Interviewer: The target is a bacterial GIY-YIG domain-containing protein: MEYFYVYILQCADGSFYTGHTDNLEMRIAQHSEGKIDGYTSQRLPIKCVFSERFSTRDEAFAAERKIKGWCRRKKMLLINGKIESLSARILRQAQDER

The starting design is an antibody Fv: VH: EVQLLESGGGLVQPGGSLRLSCAASGFTFRSYAISWVRQAPGKGLEWVSAIITSSGSTYYADSVKGRFTISRDNSKNTLYLQMNSLRAEDTAVYYCAKDGDGGYGMAFWGQGTLVTVSS VL: DIVMTQSPDSLAVSLGERATINCKSSQSLSNSNSGINALAWYQQKPGQPPKLLIYWASRRESGVPDRFSGSGSGTDFTLTISSLQAEDVAVYYCQQYLGWVYTFGQGTKVEIK

Backbone model:
Amino acid sequence: MEYFYVYILQCADGSFYTGHTDNLEMRIAQHSEGKIDGYTSQRLPIKCVFSERFSTRDEAFAAERKIKGWCRRKKMLLINGKIESLSARILRQAQDER
Amino acid sequence: EVQLLESGGGLVQPGGSLRLSCAASGFTFRSYAISWVRQAPGKGLEWVSAIITSSGSTYYADSVKGRFTISRDNSKNTLYLQMNSLRAEDTAVYYCAKDGDGGYGMAFWGQGTLVTVSS
Amino acid sequence: DIVMTQSPDSLAVSLGERATINCKSSQSLSNSNSGINALAWYQQKPGQPPKLLIYWASRRESGVPDRFSGSGSGTDFTLTISSLQAEDVAVYYCQQYLGWVYTFGQGTKVEIK
């Protein structure tokens, strides 16, 4: 069974980067090595501060889009466990749409 | 292959000073946090200090604040620890250690260099 | 600073039996919704530097035998060696890396009974 992940990296300047992947460890290694040109390669080192697993890529991508739209305060609430899990919210939303 | 090689250990009197070096290779030096960790004979591990090699931001254990200074030279891929006002309790093997990807644990360690503070 | 407390300080286990080491942090190293716990385990044999075994509380470093497993979240963590081998005689340390100021537990010596 293949899984998908949303993740948040804290960069050296304290800023956050959000992404999704089907291989969390490999993607984090690529970011850490500067092999993903862009935001994180200019702000190394990075530290993975949040991840959540999903059954589908679409769910992980939807989670990424939601987090990217959040202010820093709300991202910190997610990282610190003050917000319900994203997978539980997706399940509840699907039930409501029936 | 990641390699870390400590040097500069030796015998020094209390109140003295010593500078340790850690030569690094096999990874992009500017992309990681690197730490000094020490271990007194027969005792456990004590984290001493870390530096963010890109920005130069430094962090210290309370036991060494004001006495030790961590630094680096990005052009030489070398980490330093300047130790001043040395005390007997600073006697230890000093390791340098590189964080793994994503900041998960210290994945790579050197062989260590012995510092002995004794009159 | 975050204090890490291990138990027991030492333990003796027969070859092939299970060894269990506990580690407690003075503050949470994770949240309940994340698979990320800023907790690592190290093995150290005499005369050698420490070797990283486990990161994120439960993920094995490359090359670590599957008899080593980590579990727990928040403030309570466990390292388990499911079937102790002669080469597993060592001191084991937990370590938090939540921020950039790291701390180790005091260590647990594992011996063969």
């Amino acid at each position: 069974m293949e899984y998908f992940y949303v993740y948040i990296l804290q960069c050296a300047d304290g800023s956050f980067y959000t992404g999704h992947t089907d291989n969390l460890e490999m993607r984090i290694a690529q970011h850490s090595e500067g092999k993903i040109d862009g935001y994180t390669s200019q702000r190394l080192p990075i530290k993975c501060v949040f991840s959540e697993r999903f059954s589908t890529r679409d769910e992980a991508f939807a989670a990424e889009r939601k987090i990217k739209g959040w202010c820093r305060r709300k991202k910190m609430l997610l990282i610190n466990g003050k917000i319900e899990s994203l997978s539980a919210r997706i399940l509840r939303q699907a039930q409501d749409e029936r | 292959e990641v390699q870390l090689l400590e040097s500069g250990g030796g015998l020094v009197q209390p109140g003295g000073s010593l500078r340790l070096s850690c030569a690094a290779s096999g990874f992009t030096f500017r992309s990681y946090a690197i730490s000094w960790v020490r271990q007194a004979p027969g005792k456990g591990l004590e984290w001493v200090s870390a530096i963010i090699t890109s920005s130069g931001s430094t962090y210290y254990a309370d036991s060494v604040k004001g006495r030790f200074t961590i630094s680096r030279d990005n052009s030489k891929n070398t980490l330093y620890l300047q130790m001043n006002s040395l005390r007997a309790e600073d006697t230890a093997v000093y390791y340098c250690a590189k964080d793994g990807d994503g900041g998960y644990g210290m994945a790579f360690w050197g062989q260590g260099t012995l510092v002995t503070v004794s009159s | 600073d975050i204090v890490m407390t291990q138990s027991p300080d030492s333990l003796a286990v027969s070859l092939g039996e299970r060894a269990t080491i506990n580690c407690k942090s003075s503050q949470s190293l994770s949240n309940s919704n994340s698979g990320i716990n800023a907790l690592a385990w190290y093995q150290q044999k005499p005369g050698q530097p420490p070797k990283l075994l486990i990161y994120w509380a439960s993920r094995r470093e490359s090359g670590v035998p599957d008899r080593f497993s980590g579990s727990g979240s928040g403030t309570d963590f466990t390292l388990t060696i499911s079937s102790l081998q002669a080469e597993d005689v060592a001191v084991y340390y937990c370590q938090q890396y939540l921020g950039w100021v790291y701390t180790f537990g005091q260590g647990t010596k594992v011996e063969i009974k």

How does it sit?

Designer: Every structure and effect on binding here is computed, not measured. Numbering is sequential along each chain.

Light-chain CDR-L1 lies along the target strand from C48 to S51, while CDR-L3 meets target K47. Light-chain W56 and R59 face a target helix, where R59 forms a salt bridge with E25. Heavy-chain CDR-H3 reaches that helix around target S32, and CDR-H2 meets the target loop at L44 and P45.

Interviewer: Is heavy-chain R30M/G103D favourable or unfavourable for binding?

Designer: Strongly unfavourable in the prediction, with no reliable placement on the target. Heavy-chain R30 has no steady contact in the parent, and G103 grazes target I46 and K47. Aspartate might crowd that spot despite the nearby positive charge, but the two effects can't be separated.

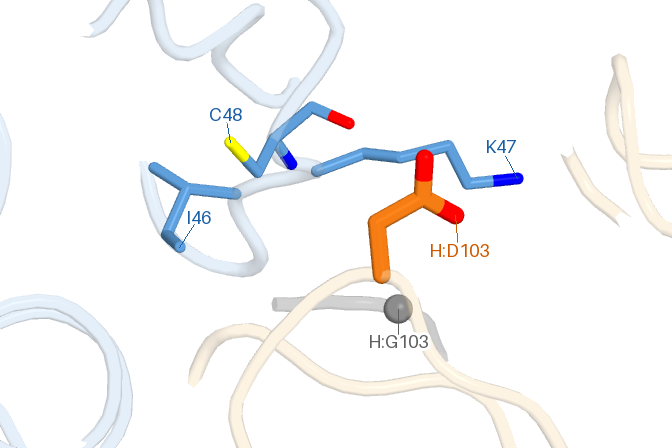
Heavy-chain G103D overlaid on the parent's pose, with the old residue gray, the new one orange, and target I46, K47 and C48 blue. These views use one predicted model apiece and draw its polar contacts as dashes; the text goes by what most predictions agree on, which may be fewer bonds.

Interviewer: With heavy-chain S55T and light-chain S32G, does the binder hold on any differently?

Designer: Yes, it is predicted to hold on better. Neither serine has a steady contact, whereas heavy-chain T55 rests against target A12, plausibly through its added methyl group, and light-chain G32 brushes target F50 and S51. Glycine may let the loop settle differently: light-chain N31 and S34 gain hydrogen bonds to target C48 and S51 respectively, though heavy-chain G102 loses its bond to C48. This variant becomes the parent.

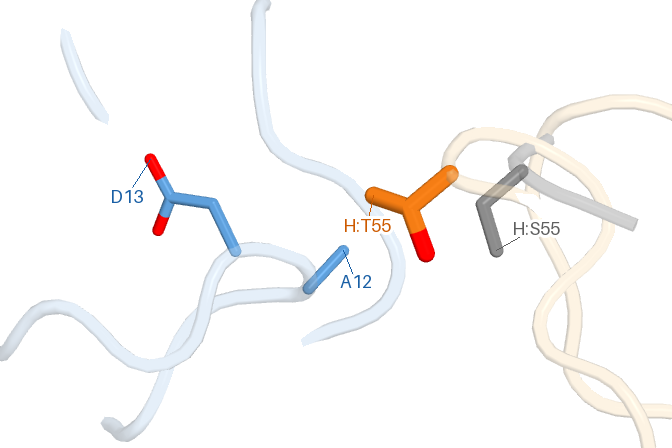
Heavy-chain S55T beside target A12 and D13.

Interviewer: Is heavy-chain D101E with light-chain S34N harmful or helpful to the complex?

Designer: Very harmful, as modelled. Heavy-chain E101 keeps the negative charge near target E33 and loosens the packing on target S32. Light-chain N34 reaches target R53 but gives up serine's contact with Y5 and hydrogen bond to S51. Either loss could matter.

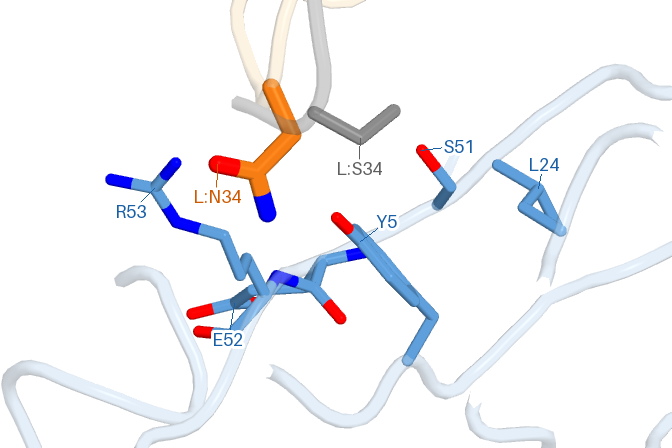
Light-chain S34N among target Y5, L24, S51, E52 and R53.

Interviewer: Does light-chain S34N/G99Y weaken or strengthen binding?

Designer: It greatly weakens predicted binding. Light-chain Y99 keeps the backbone hydrogen bond to target K47 and adds a bond to target N80, but light-chain N34 again lacks the hydrogen bond to target S51. That recurring loss suggests serine's short hydroxyl side chain fits better than an amide.

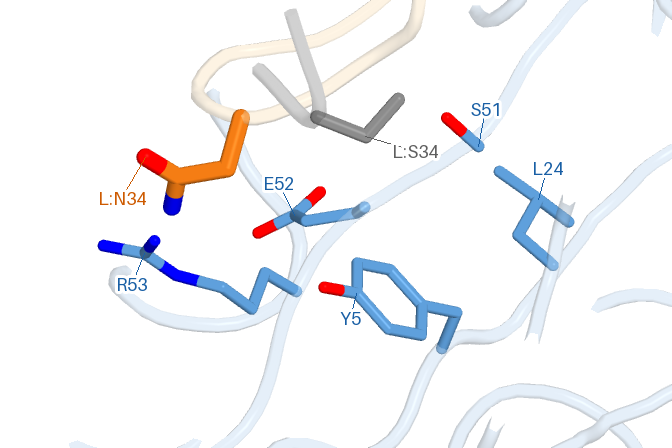
Light-chain S34N in this variant, with target Y5, L24, S51, E52 and R53.

Interviewer: Is light-chain W56I/W100Y favourable or unfavourable?

Designer: Highly unfavourable by prediction, leaving no dependable pose. In the parent, light-chain W56 covers target E25 and I28, and W100 lies against target K47. Smaller side chains may not replace those broad rings.

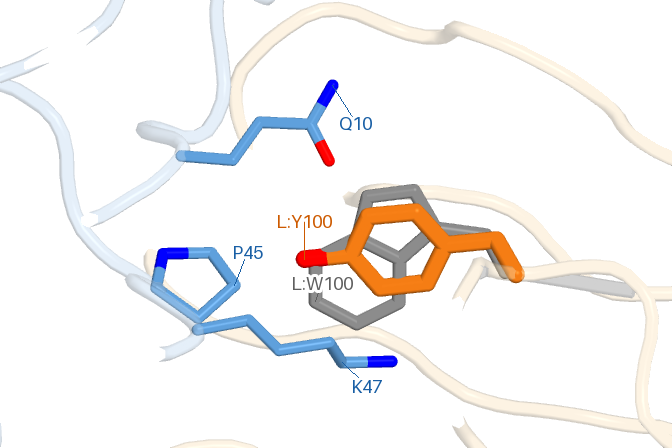
Light-chain W100Y near target Q10, P45 and K47.

Interviewer: If we swap in heavy-chain Y32M and light-chain W56N, does the hold change?

Designer: Yes, it is expected to lose much of its hold, and its placement becomes uncertain. Heavy-chain Y32 only skims target P45, so I suspect the small, polar replacement for light-chain W56 on the target helix, though that substitution is never isolated.

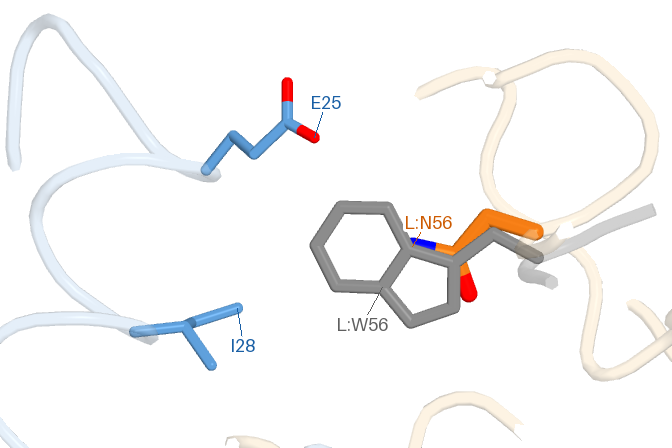
Light-chain W56N facing target E25 and I28.

Interviewer: Does heavy-chain S54V with light-chain G99Y help or harm the complex?

Designer: It harms the modelled complex badly. Valine has no hydroxyl to keep serine's hydrogen bond to the backbone of target L44. This time light-chain Y99 also loses the backbone bond to target K47, so two polar links become glancing contacts.

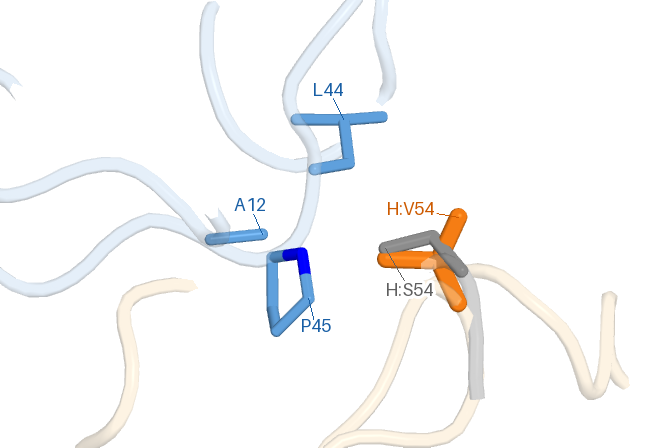
Heavy-chain S54V beside target A12, L44 and P45.

Interviewer: Does light-chain G99Q/W100Y strengthen or weaken binding?

Designer: It sharply weakens computed binding, and no convincing pose emerges. Both parent residues engage target K47, glycine through its backbone and tryptophan through packing. Changing them together may disturb the loop's fit around that lysine.

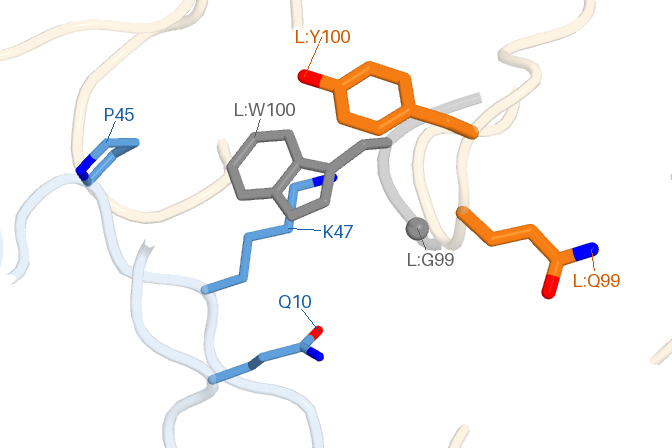
Light-chain G99Q/W100Y overlaid on the parent's pose, with target Q10, P45 and K47.

Interviewer: Is light-chain N31Y/Y97N favourable or unfavourable?

Designer: Unfavourable, the prediction says. Light-chain N97 preserves the backbone bond to target K47. Light-chain Y31 still touches target V49 but loses asparagine's hydrogen bonds to C48 and S51, perhaps because the ring is too bulky to sit close to the strand.

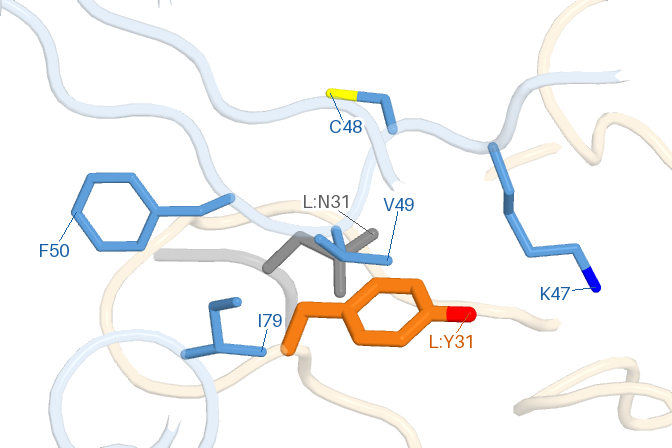
Light-chain N31Y with target K47, C48, V49, F50 and I79.

Interviewer: Does the light-chain I36L/G99I variant hold on any differently?

Designer: Yes, its predicted hold is weaker. Light-chain L36 keeps the contact with target L24 and adds E25, but light-chain I99 loses the backbone bond to target K47. Heavy-chain S31 and D101 also lose their packing, and new CDR-L1 contacts along the strand apparently don't compensate.

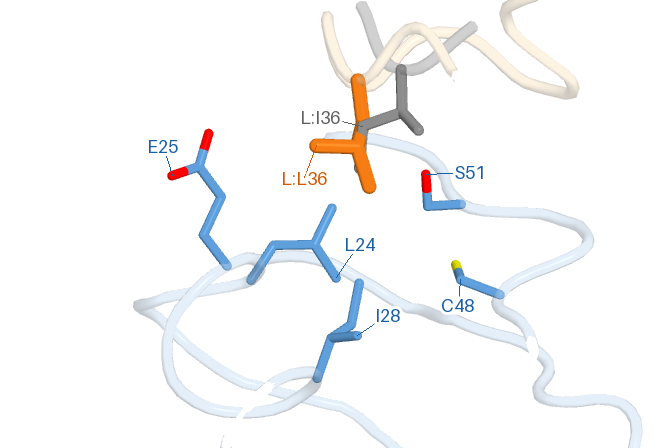
Light-chain I36L among target L24, E25, I28, C48 and S51.

Interviewer: Is light-chain Y97L/G99N harmful or helpful?

Designer: Very harmful in the prediction, with no clear bound arrangement. Both parent residues bond to target K47 through their backbones, which the replacements could do too, so the contacts alone don't explain it.

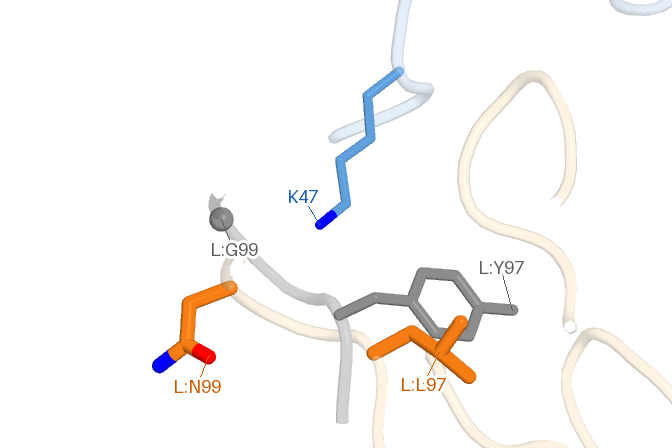
Light-chain Y97L/G99N beside target K47.

Interviewer: Does heavy-chain Y32A with light-chain G99D weaken or strengthen binding?

Designer: Neither; predicted binding is about steady, and the parent stays. Heavy-chain A32 skims target P45 as tyrosine does, and light-chain D99 keeps the backbone bond to target K47. Glycine is therefore not indispensable there, and aspartate's charge may suit the neighbouring lysine.

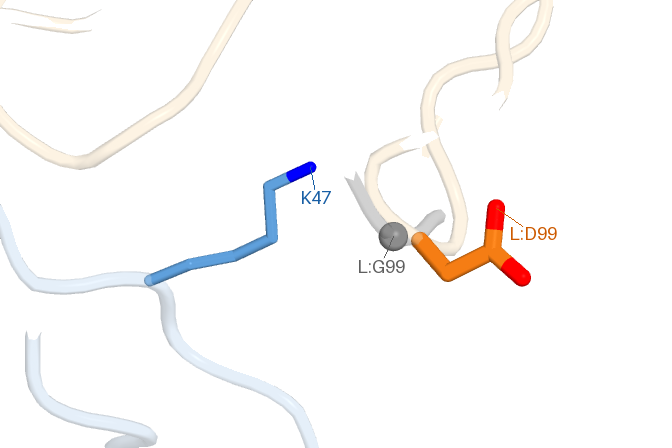
Light-chain G99D next to target K47.

Interviewer: Is heavy-chain S31K with light-chain N31I favourable or unfavourable?

Designer: Favourable, as computed. Heavy-chain K31 lies against target L44, as serine does. Light-chain I31 gives up the hydrogen bond to target C48 but packs along C48, V49 and F50 and retains a backbone bond to S51. Light-chain Y102 also gains a hydrogen bond to target K47. A compact hydrophobic side chain plausibly suits this stretch of strand, though the credit belongs to the pair. This variant becomes the parent.

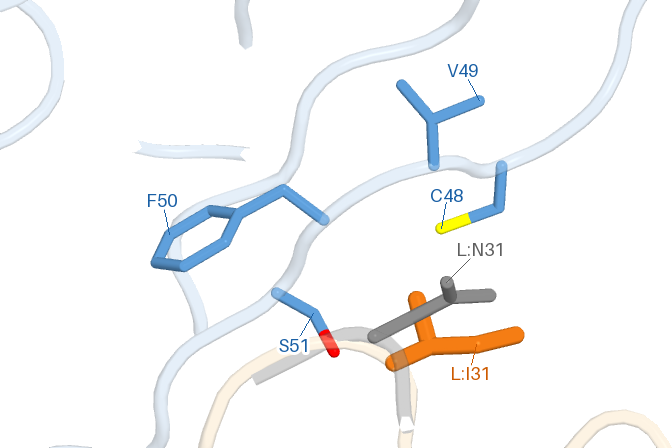
Light-chain N31I along target C48, V49, F50 and S51.

Interviewer: With heavy-chain I52E and light-chain S34K, does the hold change?

Designer: Yes, the predicted hold is far weaker, with no trustworthy pose. In the parent, heavy-chain I52 rests on target P45, and light-chain S34 nestles among target Y5, S51 and E52, hydrogen bonding to S51. Glutamate may spoil the nonpolar contact, and lysine may be too long for serine's place.

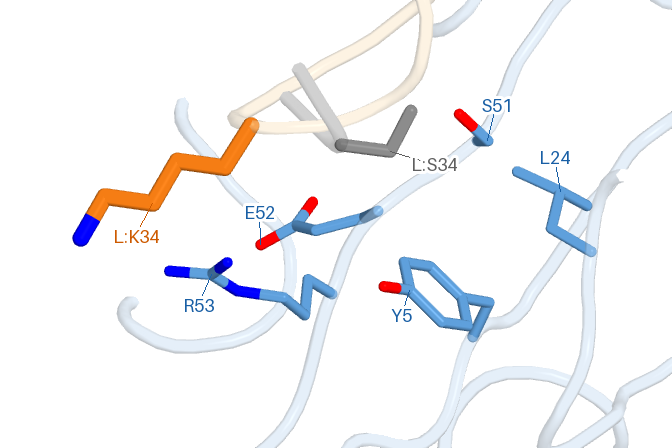
Light-chain S34K among target Y5, L24, S51, E52 and R53.

Interviewer: Is heavy-chain K31L with light-chain I31Y helpful or harmful?

Designer: Very harmful to the modelled complex, which has no well-defined arrangement. The substitutions replace the lysine against target L44 and the isoleucine along target C48 to F50. Both variants with light-chain Y31 fare poorly, which hints at excess bulk, although each carries another substitution.

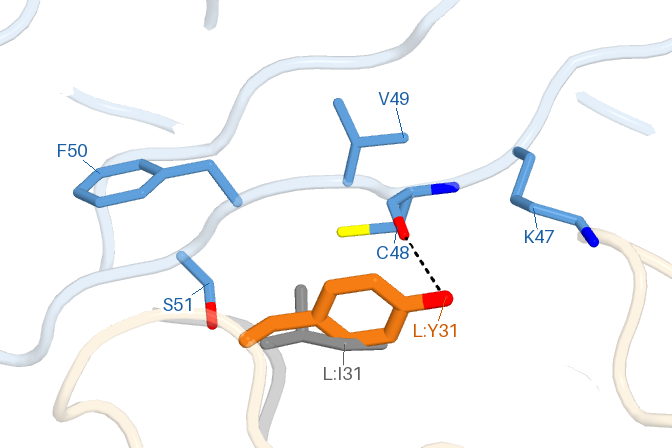
Light-chain I31Y with target K47, C48, V49, F50 and S51.

Interviewer: Which design comes out best overall?

Designer: The one carrying heavy-chain S31K/S55T and light-chain N31I/S32G: VH: EVQLLESGGGLVQPGGSLRLSCAASGFTFRKYAISWVRQAPGKGLEWVSAIITSTGSTYYADSVKGRFTISRDNSKNTLYLQMNSLRAEDTAVYYCAKDGDGGYGMAFWGQGTLVTVSS VL: DIVMTQSPDSLAVSLGERATINCKSSQSLSIGNSGINALAWYQQKPGQPPKLLIYWASRRESGVPDRFSGSGSGTDFTLTISSLQAEDVAVYYCQQYLGWVYTFGQGTKVEIK

It is predicted to bind far better than the start, with moderate confidence in its interface.

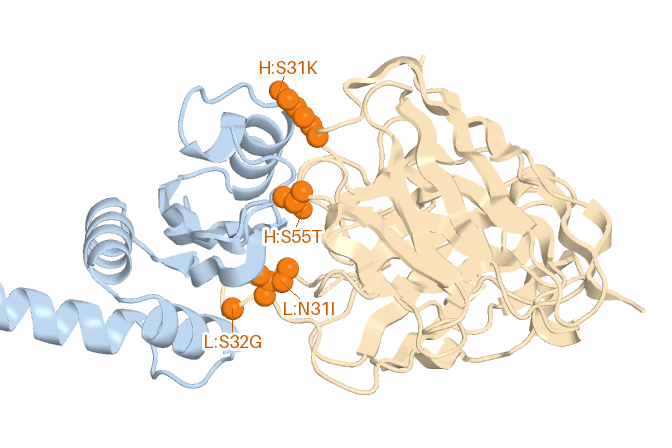
The final complex, with the target pale blue, the binder pale orange and the side chains that differ from the start as orange spheres.

Interviewer: What does this target want from a binder?

Designer: Along the target strand from C48 to E52, the predictions favour compact hydrophobic packing beside small residues: light-chain I31, G32 and the hydrogen-bonding S34. Target K47 takes backbone bonds from light-chain positions 97 and 99, a broad ring from W100 and a hydrogen bond from Y102. Target E25 pairs with aromatic light-chain W56 and positive R59. On the heavy-chain side, K31, I52 and T55 supply packing against target L44, P45 and A12 respectively, while the S54 hydroxyl bonds to the L44 backbone.

Because the substitutions come in pairs, individual preferences remain inferences. Still, the predictions argue against enlarging light-chain S34, putting tyrosine at light-chain position 31, replacing either interface tryptophan, charging heavy-chain position 52, or giving up the hydrogen bonds to target L44 and K47.